Editing a nanobody against a halobacterial output domain

A binder that covers hydrophobic side chains at this site also covers polar backbone, which must find new hydrogen-bond partners as it gives up water. The target was a halobacterial output domain-containing protein from Halorubraceae, possibly just one domain of it, and the site combined a strand with neighboring helices and loops. Every structure and outcome described here was computed, not measured.

Target sequence: MSKYSVQIVRRVAEKEGVHPTELDDTLGDVVDPDALDQLMMSLERNQRDSVGALRFEFCGYTARVSAAGDIDIQ

Starting nanobody (VHH): QVQLQESGGGLVQAGGSLRLSCAASGRTISTYDMGWFRQAPGKEREFVAAINSNGKLTYDADSVKGRFAISRDNAKNTVYLQMNSLKPEDTAVYYCAAKRAGDFNLAESNIDYWGQGTQVTVSS

Residues are numbered sequentially along each chain, not by an antibody scheme, and belong to the nanobody unless marked as the target's. At the start, CDR2 and the adjoining framework lay along the target's strand, with T58, D60 and D62 pairing backbone to backbone with target R55, A53 and V51. L57, Y59 and the CDR3 residue F104 supplied hydrophobic packing. Each step was made on, and compared with, the best design so far, called the parent sequence.

Step 1 was N54->S + K56->R in CDR2. N54 had no steady contact, while K56 hydrogen-bonded to the backbone of target D29 and lay against target V30. The pair was predicted to be tolerated, with no real gain, and the parent sequence stayed. R56 kept the hydrogen bond but not the packing, and S54 found no partner. Arginine, also long and positive, could apparently stand in for lysine in this pose.

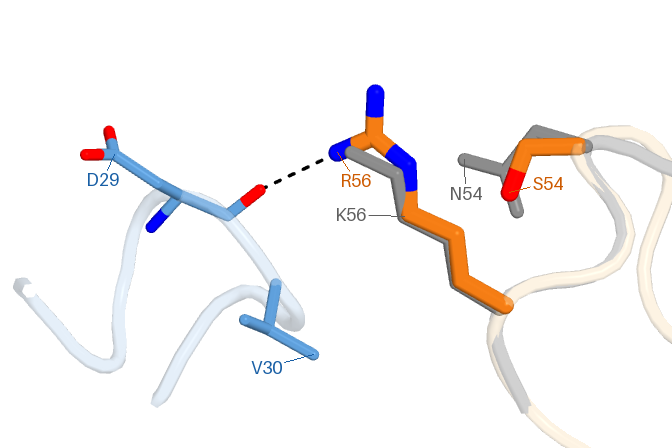
N54->S + K56->R near target D29 and V30, with old side chains gray, new ones orange and target residues blue. Here and below, any dashes link polar atoms that lie close in one sampled model; only those that persist from model to model count as bonds in the text.

Step 2 combined K56->R + T58->R + Y59->K. Besides the lysine's contacts with target D29 and V30, this involved T58, bonded to the backbone of target R55, and Y59, resting on target L43, G52, A53 and L54. The calculation strongly disfavored the variant. It could not be placed reliably on the target. A positive charge beside target R55 and another on a hydrophobic patch were both plausible causes, but neither was tested alone.

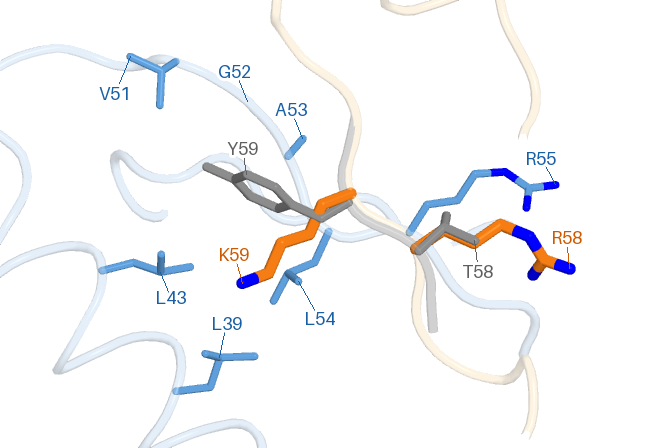
T58->R + Y59->K laid onto the earlier pose, with target L39, L43, L54 and R55 among the residues drawn.

Step 3 made Y59->I + A107->G, replacing that same tyrosine on the target's L43 and L54 patch and a CDR3 alanine with no steady contact. This ranked better and became the parent sequence. I59 packed against target L54 and G107 stayed clear, while L57 reached target V31 and D60 formed a salt bridge with target R64. A smaller hydrophobic residue may have let its neighbors settle closer, though the glycine's added flexibility could also have contributed.

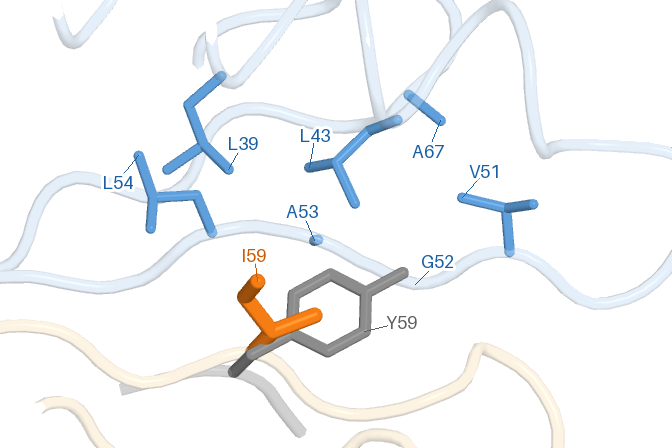
Y59->I among target residues including L39, L43, V51, A53 and L54.

In step 4, T58->E replaced a threonine whose backbone paired with that of target R55. The edit was expected to enhance affinity and was carried forward. E58 preserved the pairing and added a salt bridge to the same arginine, the likely source of the gain.

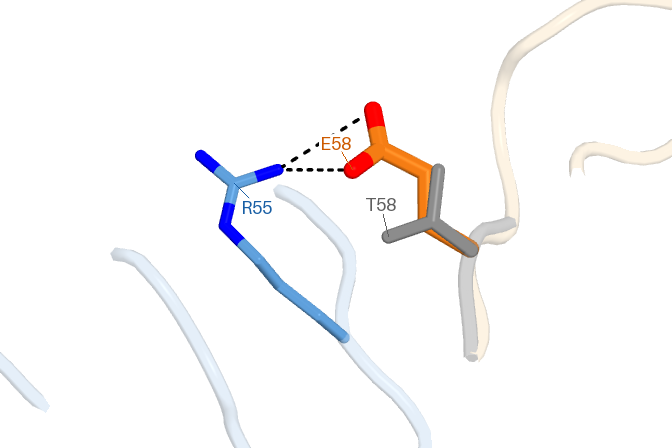
T58->E beside target R55.

Step 5 tried R100->E + N105->V in CDR3, where R100 had no lasting contact and N105 hydrogen-bonded to target S42. The ranking hardly moved, and neither edit was kept. E100 remained out of contact, and V105 only grazed target L39 and S42. The hydrogen bond seemed dispensable, perhaps because water could replace it.

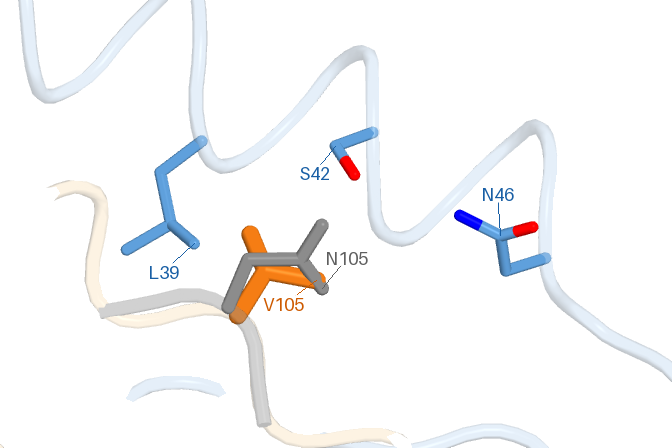
N105->V near target L39, S42 and N46.

Step 6 was K56->N + F104->V. The lysine still touched target V30 and the backbone of target D29, and the phenylalanine now lay on target L39. Together the edits were predicted to be severely damaging. N56 bonded to the backbone of target V30 instead, and V104 still met target L39. Both replacements were smaller, so reduced burial was a reasonable explanation, although the cost could not be divided between them.

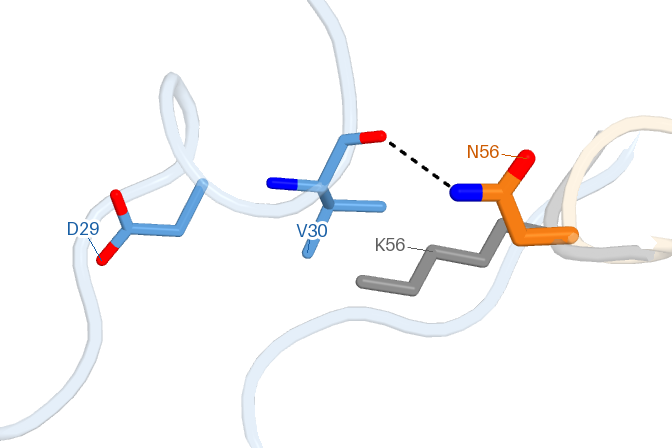
K56->N beside target D29 and V30.

Step 7 brought E58->T + N105->V + L106->V. E58 held the salt bridge and backbone pairing with target R55, N105 bonded to target S42, and L106 had no steady partner. The calculation favored the combination, which became the parent sequence.

The pose shifted. T58 kept only the backbone pairing, V105 lost touch with the target, and V106 packed on target L39. Framework F47 met target V51, and N52 and N54 bonded to the backbone of target V30 and D29. In exchange, I59 left target L43, D60 lost its salt bridge to target R64, and D62 lost its pairing with target V51. The new seating probably outweighed these losses, but no single edit could be credited.

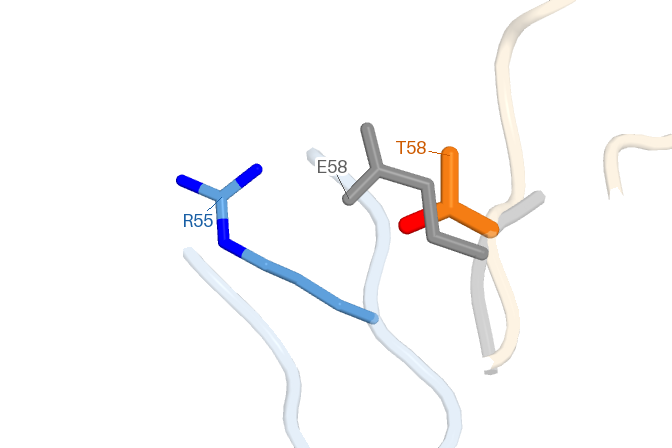
E58->T beside target R55.

Step 8 changed three hydrophobic residues, I59->V + F104->W + V106->I. In the new pose I59 touched target L54, F104 spanned target V31, A35 and L39, and V106 leaned on target L39. The variant ranked far worse. V59 contacted target V51 and L54, W104 retained only target L39, and I106 moved to target V51. N52 and N54 lost their bonds to the target backbone, suggesting that the altered shapes had disturbed the fit well beyond the edited positions.

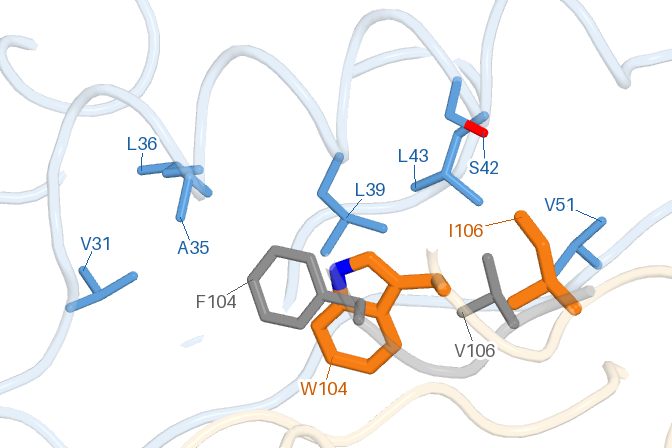
F104->W + V106->I among target residues including V31, A35, L39 and V51.

Step 9, L57->P, exchanged a CDR2 leucine that sat against target V31 and F56. A large drop in affinity was expected, and no dependable pose emerged. Proline has less hydrophobic reach, lacks an amide hydrogen and restricts the backbone, all likely liabilities right beside the strand pairing at T58.

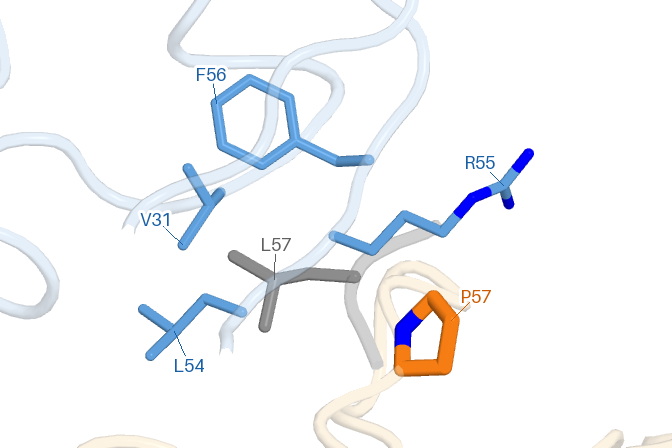
L57->P laid onto the earlier pose, with target V31, L54, R55 and F56.

Step 10 made T58->D, at the threonine paired with the backbone of target R55. It was heavily disfavored by the calculation. Yet D58 kept the pairing, packed against that arginine and formed a salt bridge with it. I59 regained target L43 and D60 regained target R64, but F47 left target V51, and the bonds from N52 to target V30 and N54 to target D29 disappeared.

Glutamate had helped here in the earlier pose, so negative charge alone was not the explanation. The shorter aspartate, which also suits strands poorly, may have reached the arginine only by pulling the nanobody out of its newer seating.

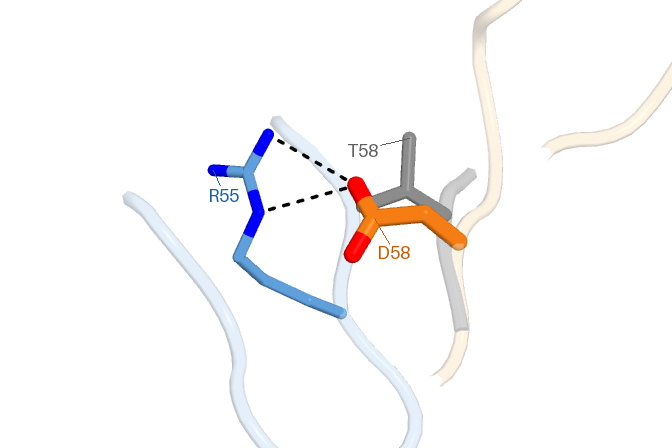
T58->D beside target R55.

Step 11 paired I59->V + F104->Y, altering the contact with target L54 and the ring that covered target V31, A35 and L39. The result ranked much worse than the parent sequence. V59 still touched target L54, while Y104 held target A35 and L39 but missed target V31. Either an awkwardly placed hydroxyl or the smaller residue at 59 could have been responsible.

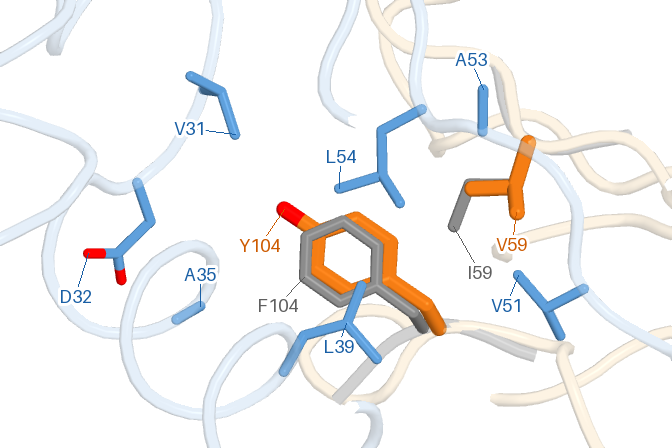
I59->V + F104->Y with target residues including V31, D32, A35, L39 and L54.

Step 12 repeated N54->S + K56->R. By now N54 bonded to the backbone of both target D29 and V30, and K56 rested on target V30. This time the pair was predicted to be very damaging. R56 touched target V30 and bonded to target D29, but S54 made no steady contact, N52 lost target V30, and F104 lost target V31. The likely difference from step 1 was that the asparagine had acquired a job, for which serine was too short.

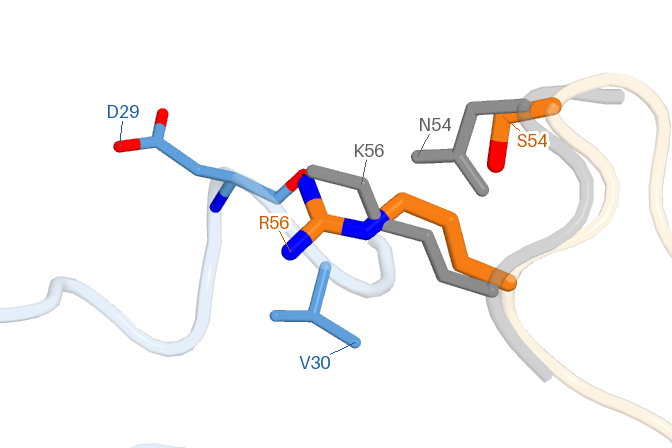
N54->S + K56->R near target D29 and V30.

Step 13 was N54->S + K56->R + V106->F, involving those same contacts at target D29 and V30 plus the valine on target L39. Affinity was expected to fall sharply. The pose moved, leaving S54 unpartnered, R56 bonded to target D29 and F106 merely brushing target D49 and S50. L57 and I59 gained packing, but F47, N52 and D60 each lost contacts. The CDR2 pair had already been costly without it, so the phenylalanine could be said only to have offered no rescue.

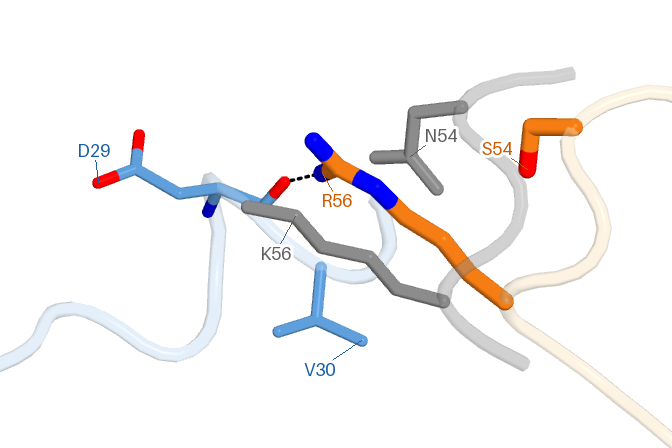
The N54->S + K56->R portion of step 13, with target D29 and V30.

Step 14 isolated I59->V, at the isoleucine touching target L54. The calculation disfavored it by a wide margin. V59 contacted target V51 and L54, and L57, T58 and V106 picked up contacts, but F104 slipped off target V31 and A35. Removing one carbon may have shifted the nanobody enough to unseat the ring. Since this edit was so costly alone, steps 8 and 11 could not establish that tryptophan or tyrosine at 104 was harmful.

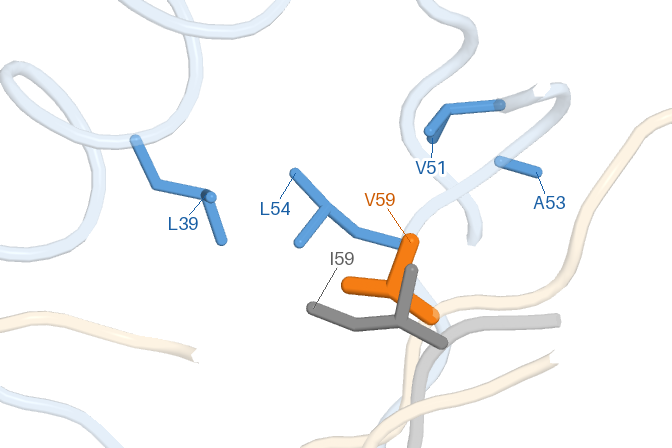
I59->V near target L39, V51, A53 and L54.

In step 15, K56->H replaced the lysine lying on target V30. It ranked far worse, and the complex could not be modelled with confidence. Histidine is shorter, stiffer and mostly neutral, so it probably supplied neither the flexible packing nor the positive charge near target D29.

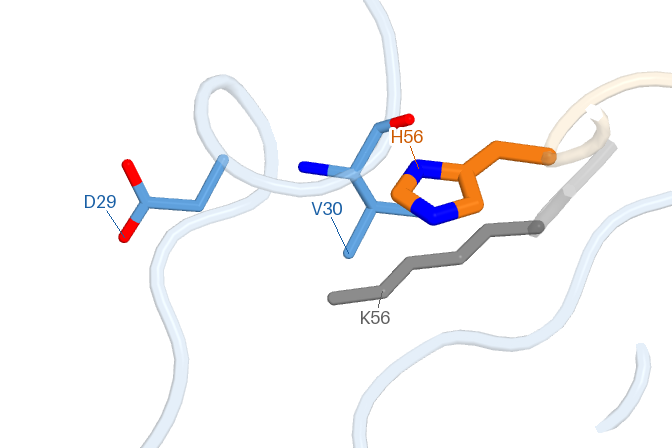
K56->H beside target D29 and V30.

Step 16 made D103->Q, at a CDR3 residue with no steady target contact. The edit was predicted to be advantageous and was kept. Q103 made no steady contact either, but its neighbor F104 extended its packing to target L36. Direct contacts did not explain the gain; removing a negative charge near an acidic target, or a change in the loop's shape, might have.

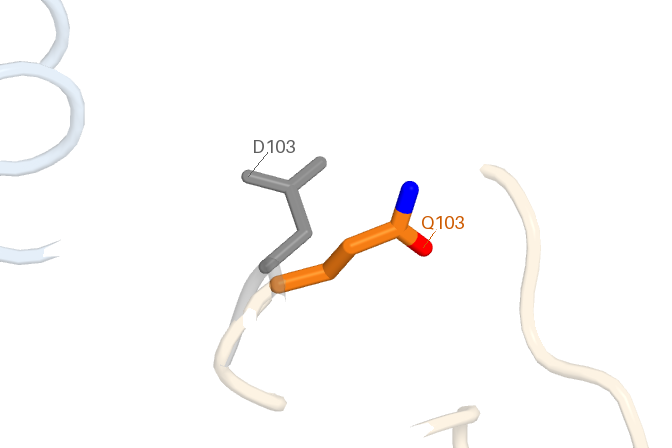
D103->Q, with no target residue close enough to be drawn.

That variant was the best overall, ranking far better than the start with a confidently predicted interface. It carried Y59->I + D103->Q + N105->V + L106->V + A107->G, with threonine restored at 58.

Final nanobody: QVQLQESGGGLVQAGGSLRLSCAASGRTISTYDMGWFRQAPGKEREFVAAINSNGKLTIDADSVKGRFAISRDNAKNTVYLQMNSLKPEDTAVYYCAAKRAGQFVVGESNIDYWGQGTQVTVSS

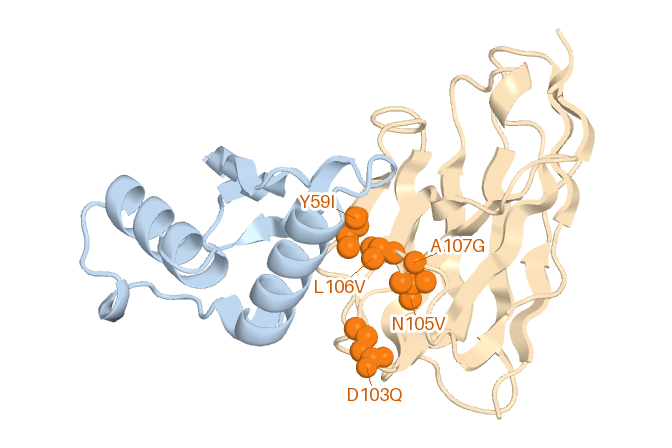
The final complex, with the target pale blue, the nanobody pale orange and the side chains that differ from the start as orange spheres.

For this target, the predictions favored backbone pairing along the strand, supported by closely fitted hydrophobic side chains. T58 paired with target R55, D60 with target G52 and A53, and D62 with target S50. Around them the favored design placed leucine at 57 against target V31, L54 and F56, isoleucine at 59 against target L54, and F47 against target V51. F104 covered target V31, A35, L36 and L39, with neutral glutamine preferred to aspartate at 103. At target D29 and V30, the predictions favored asparagines at 52 and 54 to bond to the backbone, and a long, flexible lysine at 56.

The calculations argued against histidine at 56, proline at 57, aspartate at 58 and valine at 59. They also disfavored combinations that added positive charges at 58 and 59, or that removed N54 once it was engaged. A salt bridge to target R55 was favored through glutamate in one pose, but not when it came at the expense of the surrounding fit.